Side-chain swaps in a minibinder against a Uma2 family endonuclease

The starting design was a 76-residue minibinder that lay with its second strand along an exposed strand of the target, a Uma2 family endonuclease from Amycolatopsis. All structures and binding changes here were computed, and none was observed experimentally.

Target sequence: MTARPEPTQSEFPWKIPDHLLSIEEYAALGEPESGFTELVEGRVVMSPSPIRRHNRAAYRLSTILEPQLPPELDVNLDLDVDLGLTPPGQAGFSRRPDFMITYRAANERVDRDSAMFRANEVLVVVEVVSPGSKRTDHKTKHSEYAEAGIPFYWILDLTQPISLVVCHRDGESRYRNGPAVTGVFTTTEPFPCKIDLNALLD

Starting binder: MKAEDLSEKIKKKLKEQYPDLEVLVVRVKDEDEDALEIAEEIARKEKAFVIIVEDGDDIFYFYVTKNKEALKEVER

The two are predicted to dock like this:
Amino acid sequence: MTARPEPTQSEFPWKIPDHLLSIEEYAALGEPESGFTELVEGRVVMSPSPIRRHNRAAYRLSTILEPQLPPELDVNLDLDVDLGLTPPGQAGFSRRPDFMITYRAANERVDRDSAMFRANEVLVVVEVVSPGSKRTDHKTKHSEYAEAGIPFYWILDLTQPISLVVCHRDGESRYRNGPAVTGVFTTTEPFPCKIDLNALLD
Amino acid sequence: MKAEDLSEKIKKKLKEQYPDLEVLVVRVKDEDEDALEIAEEIARKEKAFVIIVEDGDDIFYFYVTKNKEALKEVER
């Protein structure tokens, strides 16, 4: 886990906590034997590992987007972001999106301190949805990312035809959603780019 | 692996780690907003420690407590 220190114990790294966790305590837990975790108001949320199709789509997206990024932006896959939705030092709140576009300026701090990205260091969060998690991605995370101040939330649905919904912050705590796009997505916001969505699984 | 198998693995590990505590697993469907609100309210009130497992459209709440009576509200 690039954002987490080594486990604090040589014992089984998944000792279930007996209290709500801060970001620091959560970072010390170590990785589960299978799947991945996130932290929601101090509570650990476990999810199964992504399947090959999801990982492939995130990988292809990075290869398509990276050459189109302005020099101040970077691609990061499968890393934690501290959403900062709770007071520092209290029960923490972090998510682990499939894909992020982040500001390169954050890289020095993240690497030096083995830290999570912060919400204000993230320009775009992308989630690749699975059929059973559509409410979570379209409602729960939609609200959380907007409240965290992340300017763009992209929801990528691999159900054919592959579609992308771009959510753009238009207020303090909400997104305005664009239409579901299929085929070729072209935009100038948050930066000029073109993505052939049909290429994400090939 | 199926959602049921992941849930049983976690429950087994909880019993190993906290043999003197009660563990209740509640399965809630992602689309059942009323049940989700109740499960989250209980989690926020910390009547029991909670781990949440999201697996597709199933959300599993693991309530861990030494007070079995605290869990009866969840079962309803």

Binder I52 and E54 paired through backbone hydrogen bonds with target V44 and M46. The binder's first helix covered target F12, I16 and M46, while its second formed salt bridges with target E41, R43 and K139. Each mutant was built on the running best, initially this design. Swaps always refer to the binder.

Mutant 1. E40D with E46T was likely neutral for binding, relative to the running best. Binder E40 had formed a salt bridge with target R43, which the shorter aspartate did not keep, and position 46 made no lasting contact either way. The pose shifted, with binder L14 moving from target I16 to F12, so new contacts may have offset the losses. Neither swap was kept.

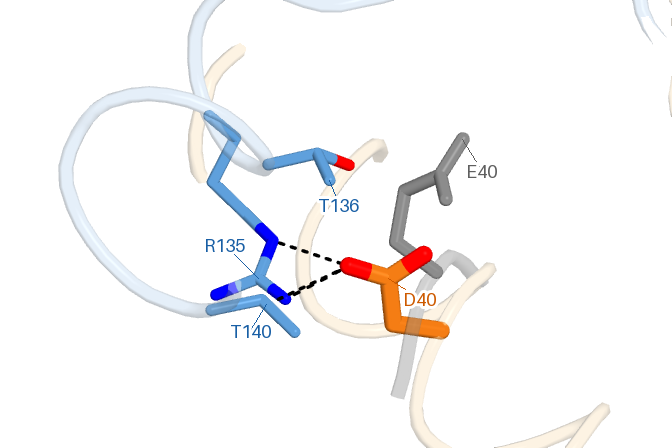
E40D near target R135, T136 and T140, with the old binder laid onto the new pose, the old side chain gray, the new one orange and target residues blue. The close-ups each come from a single predicted structure, whose polar contacts are dashed; the text goes by what most predictions agree on, which may be fewer bonds.

Mutant 2. Applied to the running best, E33Y, I51V and D57S were predicted to disfavor binding. No reliable placement emerged, and the swaps were dropped. Binder E33 had paired with target K139, I51 had rested on target I16, and D57 had bonded through its backbone to target G132. Losing the charge or trimming the nonpolar contact could each have contributed.

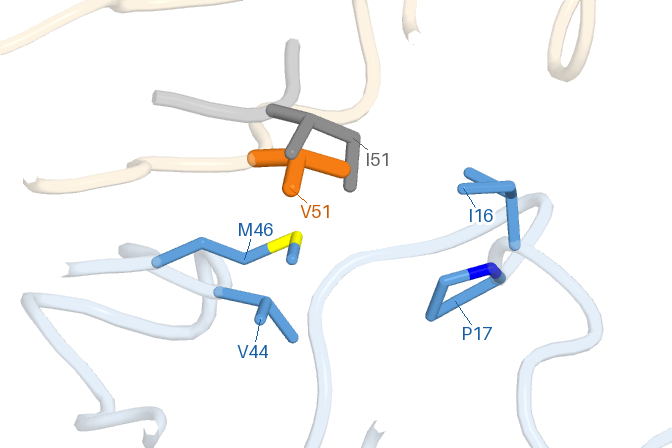
I51V with target I16, P17, V44 and M46, the mutant laid onto the earlier pose.

Mutant 3. With Q17M and I59M, predicted affinity fell sharply, and the binding geometry became uncertain. Binder Q17 had lain against target K15 and hydrogen-bonded to the backbone of target I16, a bond methionine's side chain cannot donate. That was a plausible cause, although I59M, outside the steady contacts, might have disturbed the fold. Both were discarded.

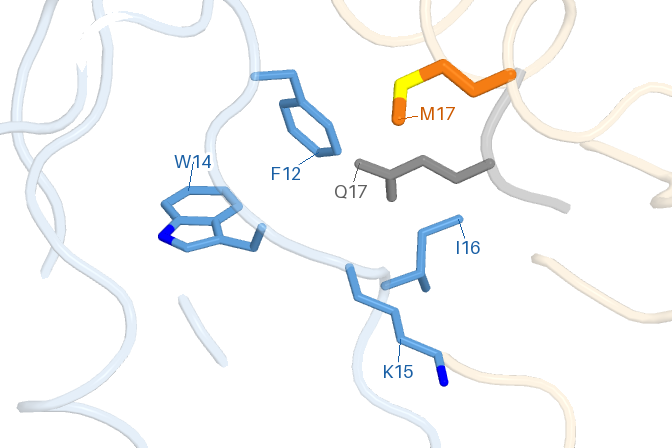
Q17M with target F12, W14, K15 and I16.

Mutant 4. The E54Q, G56D mutant was modelled to bind more tightly than the running best, and replaced it. Binder Q54 kept the backbone pairing with target M46 and the packing on target V45. Where glycine had only grazed the surface, D56 hydrogen-bonded to target S133, despite the nearby negative charge of target D137. Removing the charge at 54 may have made this aspartate easier to accommodate. The pose also shifted, bringing binder L6 onto target S34, M46 and S47.

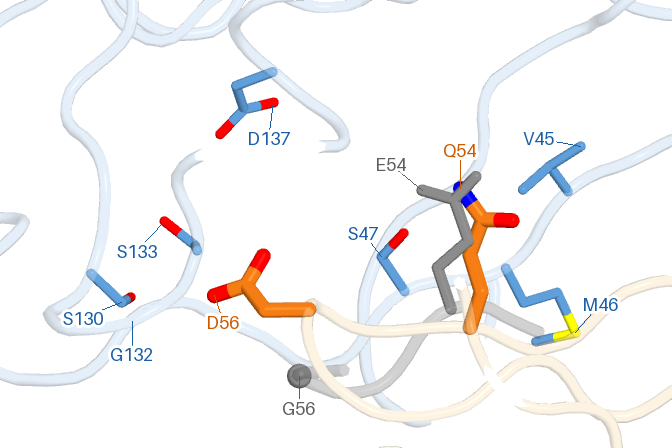
E54Q and G56D with target V45, M46, S133 and D137.

Mutant 5. K13E with F49P was likely to leave binding unchanged. Binder position 13 traded a salt bridge with target E33 for a hydrogen bond to target S10 and packing on target I16. Binder F49 had covered target P17 through L20, whereas proline made a backbone hydrogen bond to target R43. The aromatic ring thus seemed replaceable, but the pair was not retained.

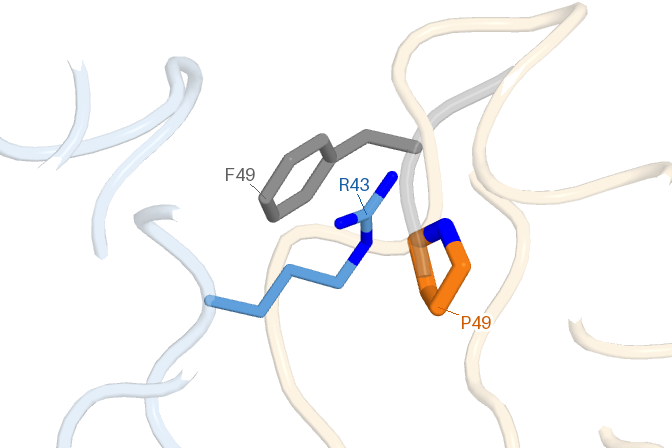
F49P with target R43, the old binder laid onto the new pose.

Mutant 6. F49I and I52Y strongly disfavored binding in the prediction, which gave no dependable arrangement. Since the F49 ring had already proved dispensable, suspicion fell more on binder position 52, which had paired with target V44 and M46 and packed on target V45. A bulky tyrosine might have crowded that strand junction. The running best stood.

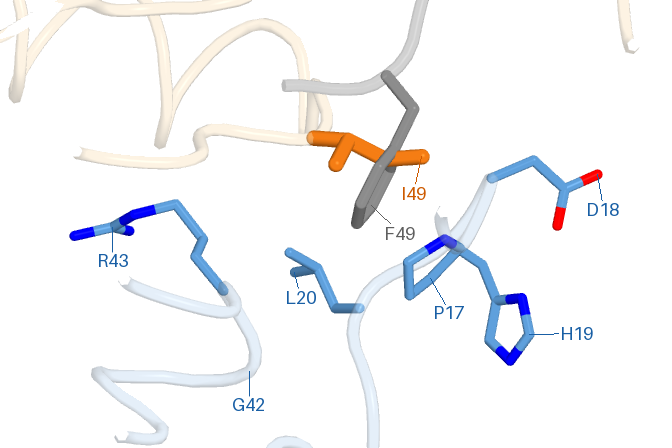
F49I with target P17, D18, H19, L20 and R43.

Mutant 7. Given L6V and I10V, affinity was expected to drop steeply. Binder L6 had reached target S34, M46, S47 and P48, and binder I10 had touched target F12 and M46. Shortening both may have left too little nonpolar surface over target M46, but the complex could not be placed reliably enough to tell. The pair was set aside.

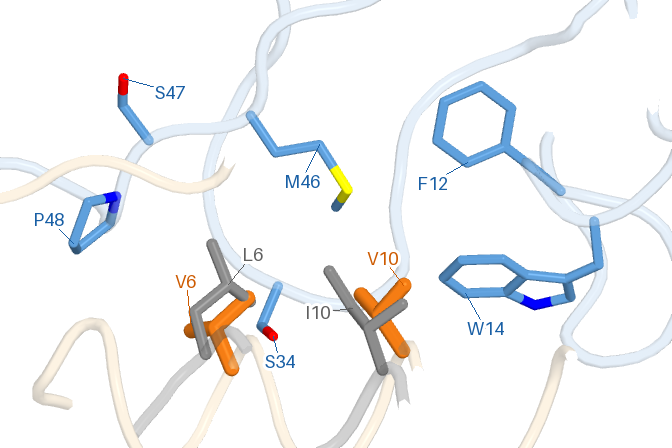
L6V and I10V with target F12, S34, M46 and P48.

Mutant 8. The F49E, Q54M mutant was predicted to bind far less tightly than the running best and was rejected. No trustworthy pose was found. Glutamate at binder position 49 would have brought a negative charge toward target D18, while methionine removed the polar amide at 54, beside target V45. Either might have been responsible.

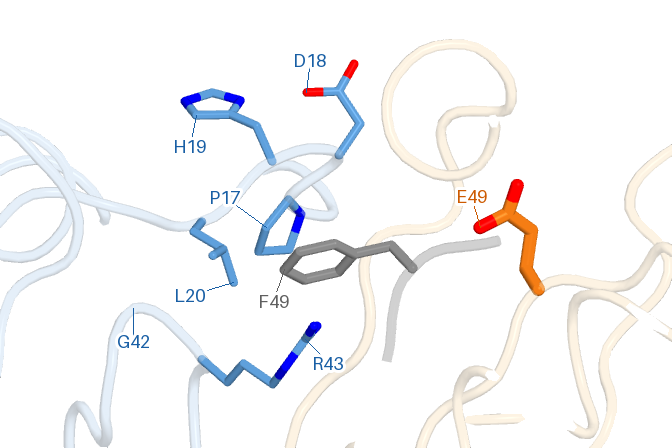
F49E with target P17, D18, H19 and L20, the mutant laid onto the earlier pose.

Mutant 9. M1F, K13H and Y18F together were likely very detrimental to binding. Binder M1 had only brushed target S34 and P48, K13 had paired with target E33, and Y18 had leaned on target I16. New rings at 1 and 13 might have fitted poorly, but with the docking unresolved the cause stayed open. None was carried forward.

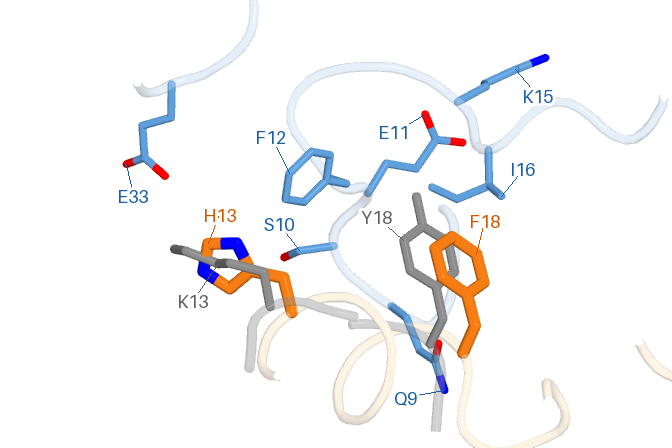
K13H and Y18F with target S10, F12, I16 and E33.

Mutant 10. Q54E and V64L were computed to disfavor binding heavily, leaving no convincing complex, and were not kept. Q54E restored the starting glutamate beside target V45, now with binder D56 close by, so crowding of negative charges was one possibility. Binder V64 had scarcely reached target I16, and leucine there could instead have upset the binder's own packing.

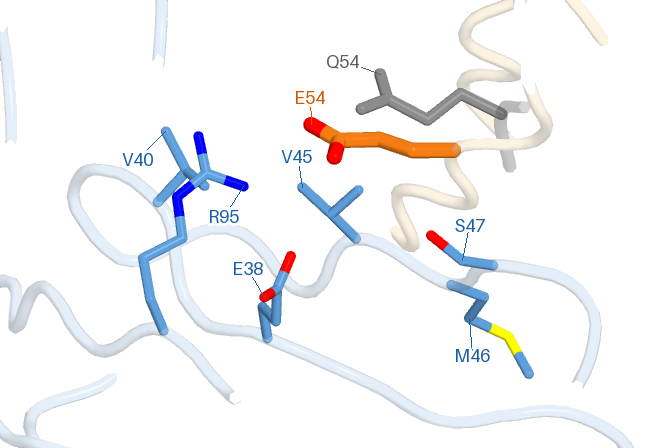
Q54E with target E38, V45, M46 and R95, the mutant laid onto the earlier pose.

Mutant 11. With K13A and F49V, predicted affinity increased, and both entered the running best. Binder A13 gave up the salt bridge with target E33 and settled against target F12. Binder V49 packed on target R43 in place of the P17 to L20 loop. In the shifted pose, binder I10 reached target I16, and Q17 gained hydrogen bonds to the backbone of target F12 and W14. The smaller side chains perhaps let the target's N-terminal segment fit more closely.

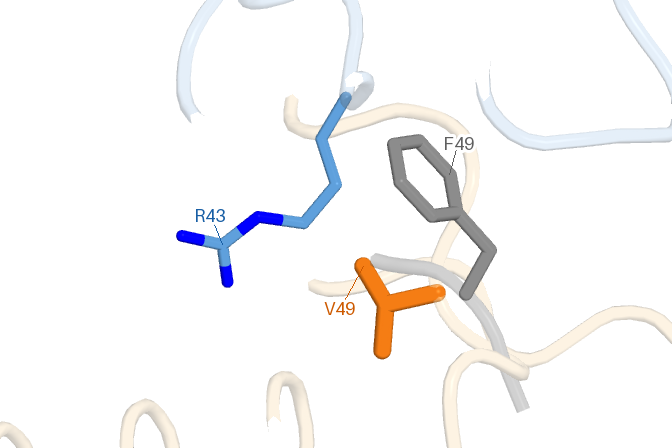
F49V with target R43, the old binder laid onto the new pose.

Mutant 12. The Q17L, V50K mutant was modelled to bind much less tightly than the running best, which stayed in place. Leucine lost the bonds from binder Q17 to the backbone of target F12, W14 and I16, and merely skimmed target P7 and T8. Binder position 50 left target D18 and H19 and took up the pairing with target V44 and M46 originally made by binder I52. This different pose suggested that the strand had slipped out of register.

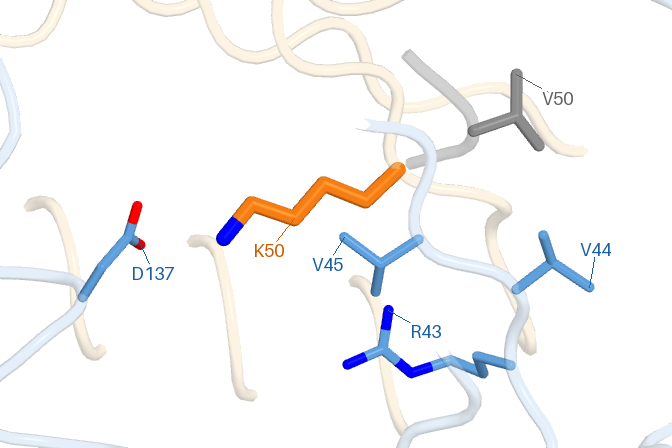
V50K with target R43, V44, V45 and D137, the old binder laid onto the new pose.

Mutant 13. L36I with K47N was likely beneficial for binding, and became the running best. Binder position 36 packed on target R135 before and after, while N47 let go of target L20, so local contacts did not explain the gain. Elsewhere, binder A43 and V49 gained backbone hydrogen bonds to target R43, and binder I51 met target I16. Binder E40 lost its salt bridge with that arginine, but binder R44 also ceased to crowd it with like charge.

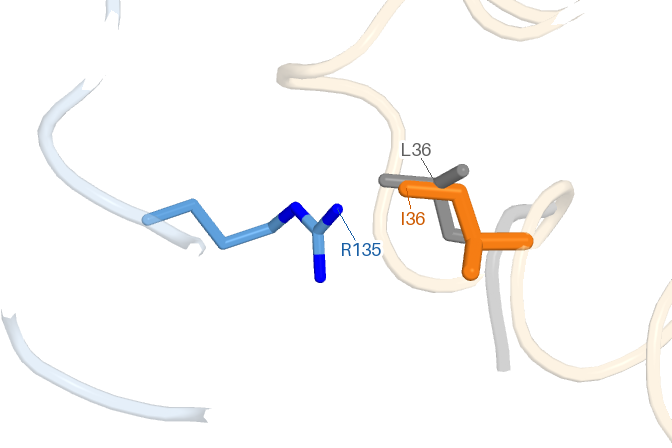
L36I with target R135.

Mutant 14. Applied to the running best, A35K and Q54P were predicted to disfavor binding strongly. Binder position 35 made no persistent contact in either form. P54 still touched target V45 but lost the backbone pairing with target M46, consistent with proline having no amide hydrogen to donate. That was the likelier cause. The pose shifted, the new bonds to target R43 disappeared, and both swaps were dropped.

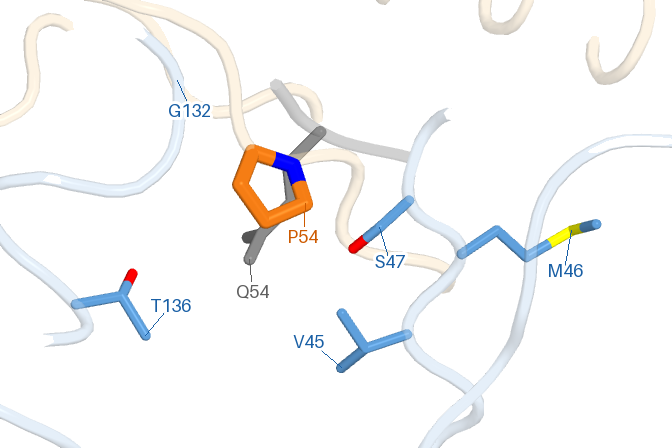
Q54P with target V45, M46 and S47.

Mutant 15. With L14A, A43I and V50A, affinity was expected to decrease. Binder A14 still touched target I16, and I43 added packing on target R43. Binder A50, however, lost valine's packing on target D18 and H19 and its backbone pairing with target V44. Too little bulk at 50, and perhaps at 14, was a reasonable explanation. The running best was unchanged.

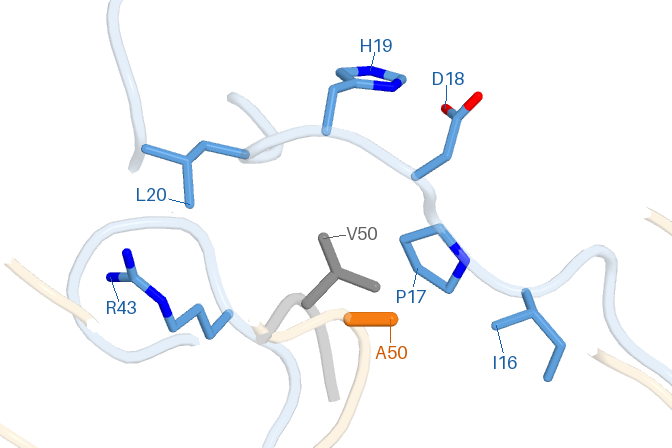
V50A with target P17, D18, H19 and R43.

Mutant 16. The I10V, A43I, V50P mutant was predicted to bind more tightly than the running best, and all three swaps were kept. Binder P50 preserved the pairing with target V44, presumably through its carbonyl, and extended the packing from target D18 and H19 to P17 and R43. Binder I43 traded a backbone hydrogen bond to target R43 for packing on it, and V10 moved from target I16 and M46 to F12. I10V and A43I had each appeared in a poorer mutant, which pointed toward the proline without isolating it.

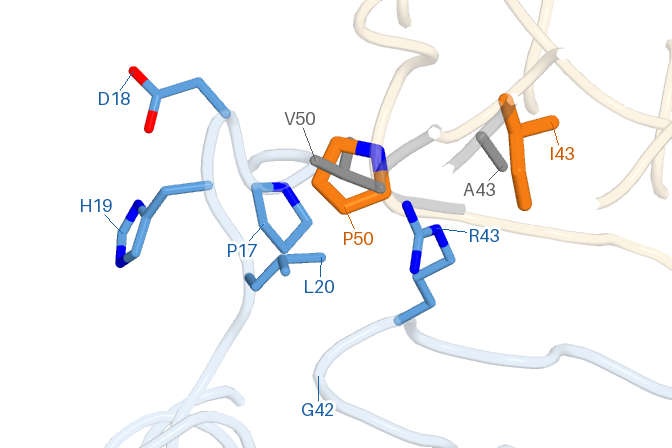
V50P and A43I with target P17, D18, H19 and R43.

Mutant 16 was the best design overall, with a confidently modelled interface and far better predicted binding than the start. It carried I10V, K13A, L36I, A43I, K47N, F49V, V50P, E54Q and G56D.

Final binder: MKAEDLSEKVKKALKEQYPDLEVLVVRVKDEDEDAIEIAEEIIRKENAVPIIVQDDDDIFYFYVTKNKEALKEVER

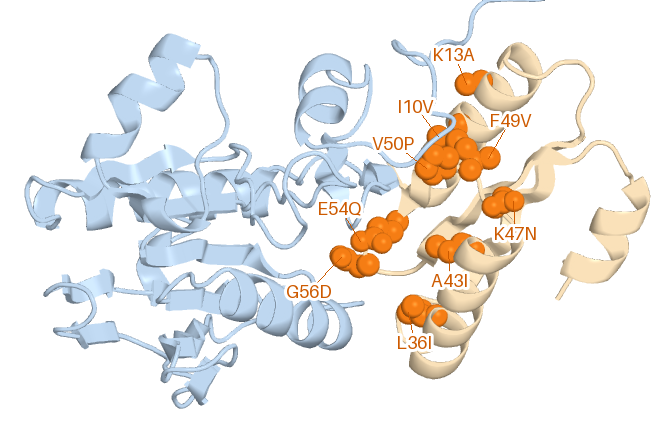
The final complex, with the target pale blue, the binder pale orange and side chains that differ from the start as orange spheres.

For this target, the predictions favored a binder strand paired with target V44 and M46, with proline at 50, isoleucines at 51 and 52, and glutamine at 54. On the binder's first helix, they favored leucines at 6 and 14 over target M46 and I16, small nonpolar residues at 10 and 13 against target F12, and a hydrogen-bond donor at 17 for the target's exposed backbone. Binder I43 packed on target R43, and around the edge binder E33 paired with target R135 and K139, R44 with target E41, and D56 with target S130.

The predictions argued against nonpolar replacements for binder Q17, proline, methionine or a return to glutamate at 54, alanine or lysine at 50, tyrosine at 52, and shortening 6 and 10 together. Every swap was tested alongside others, so these preferences remain inferences.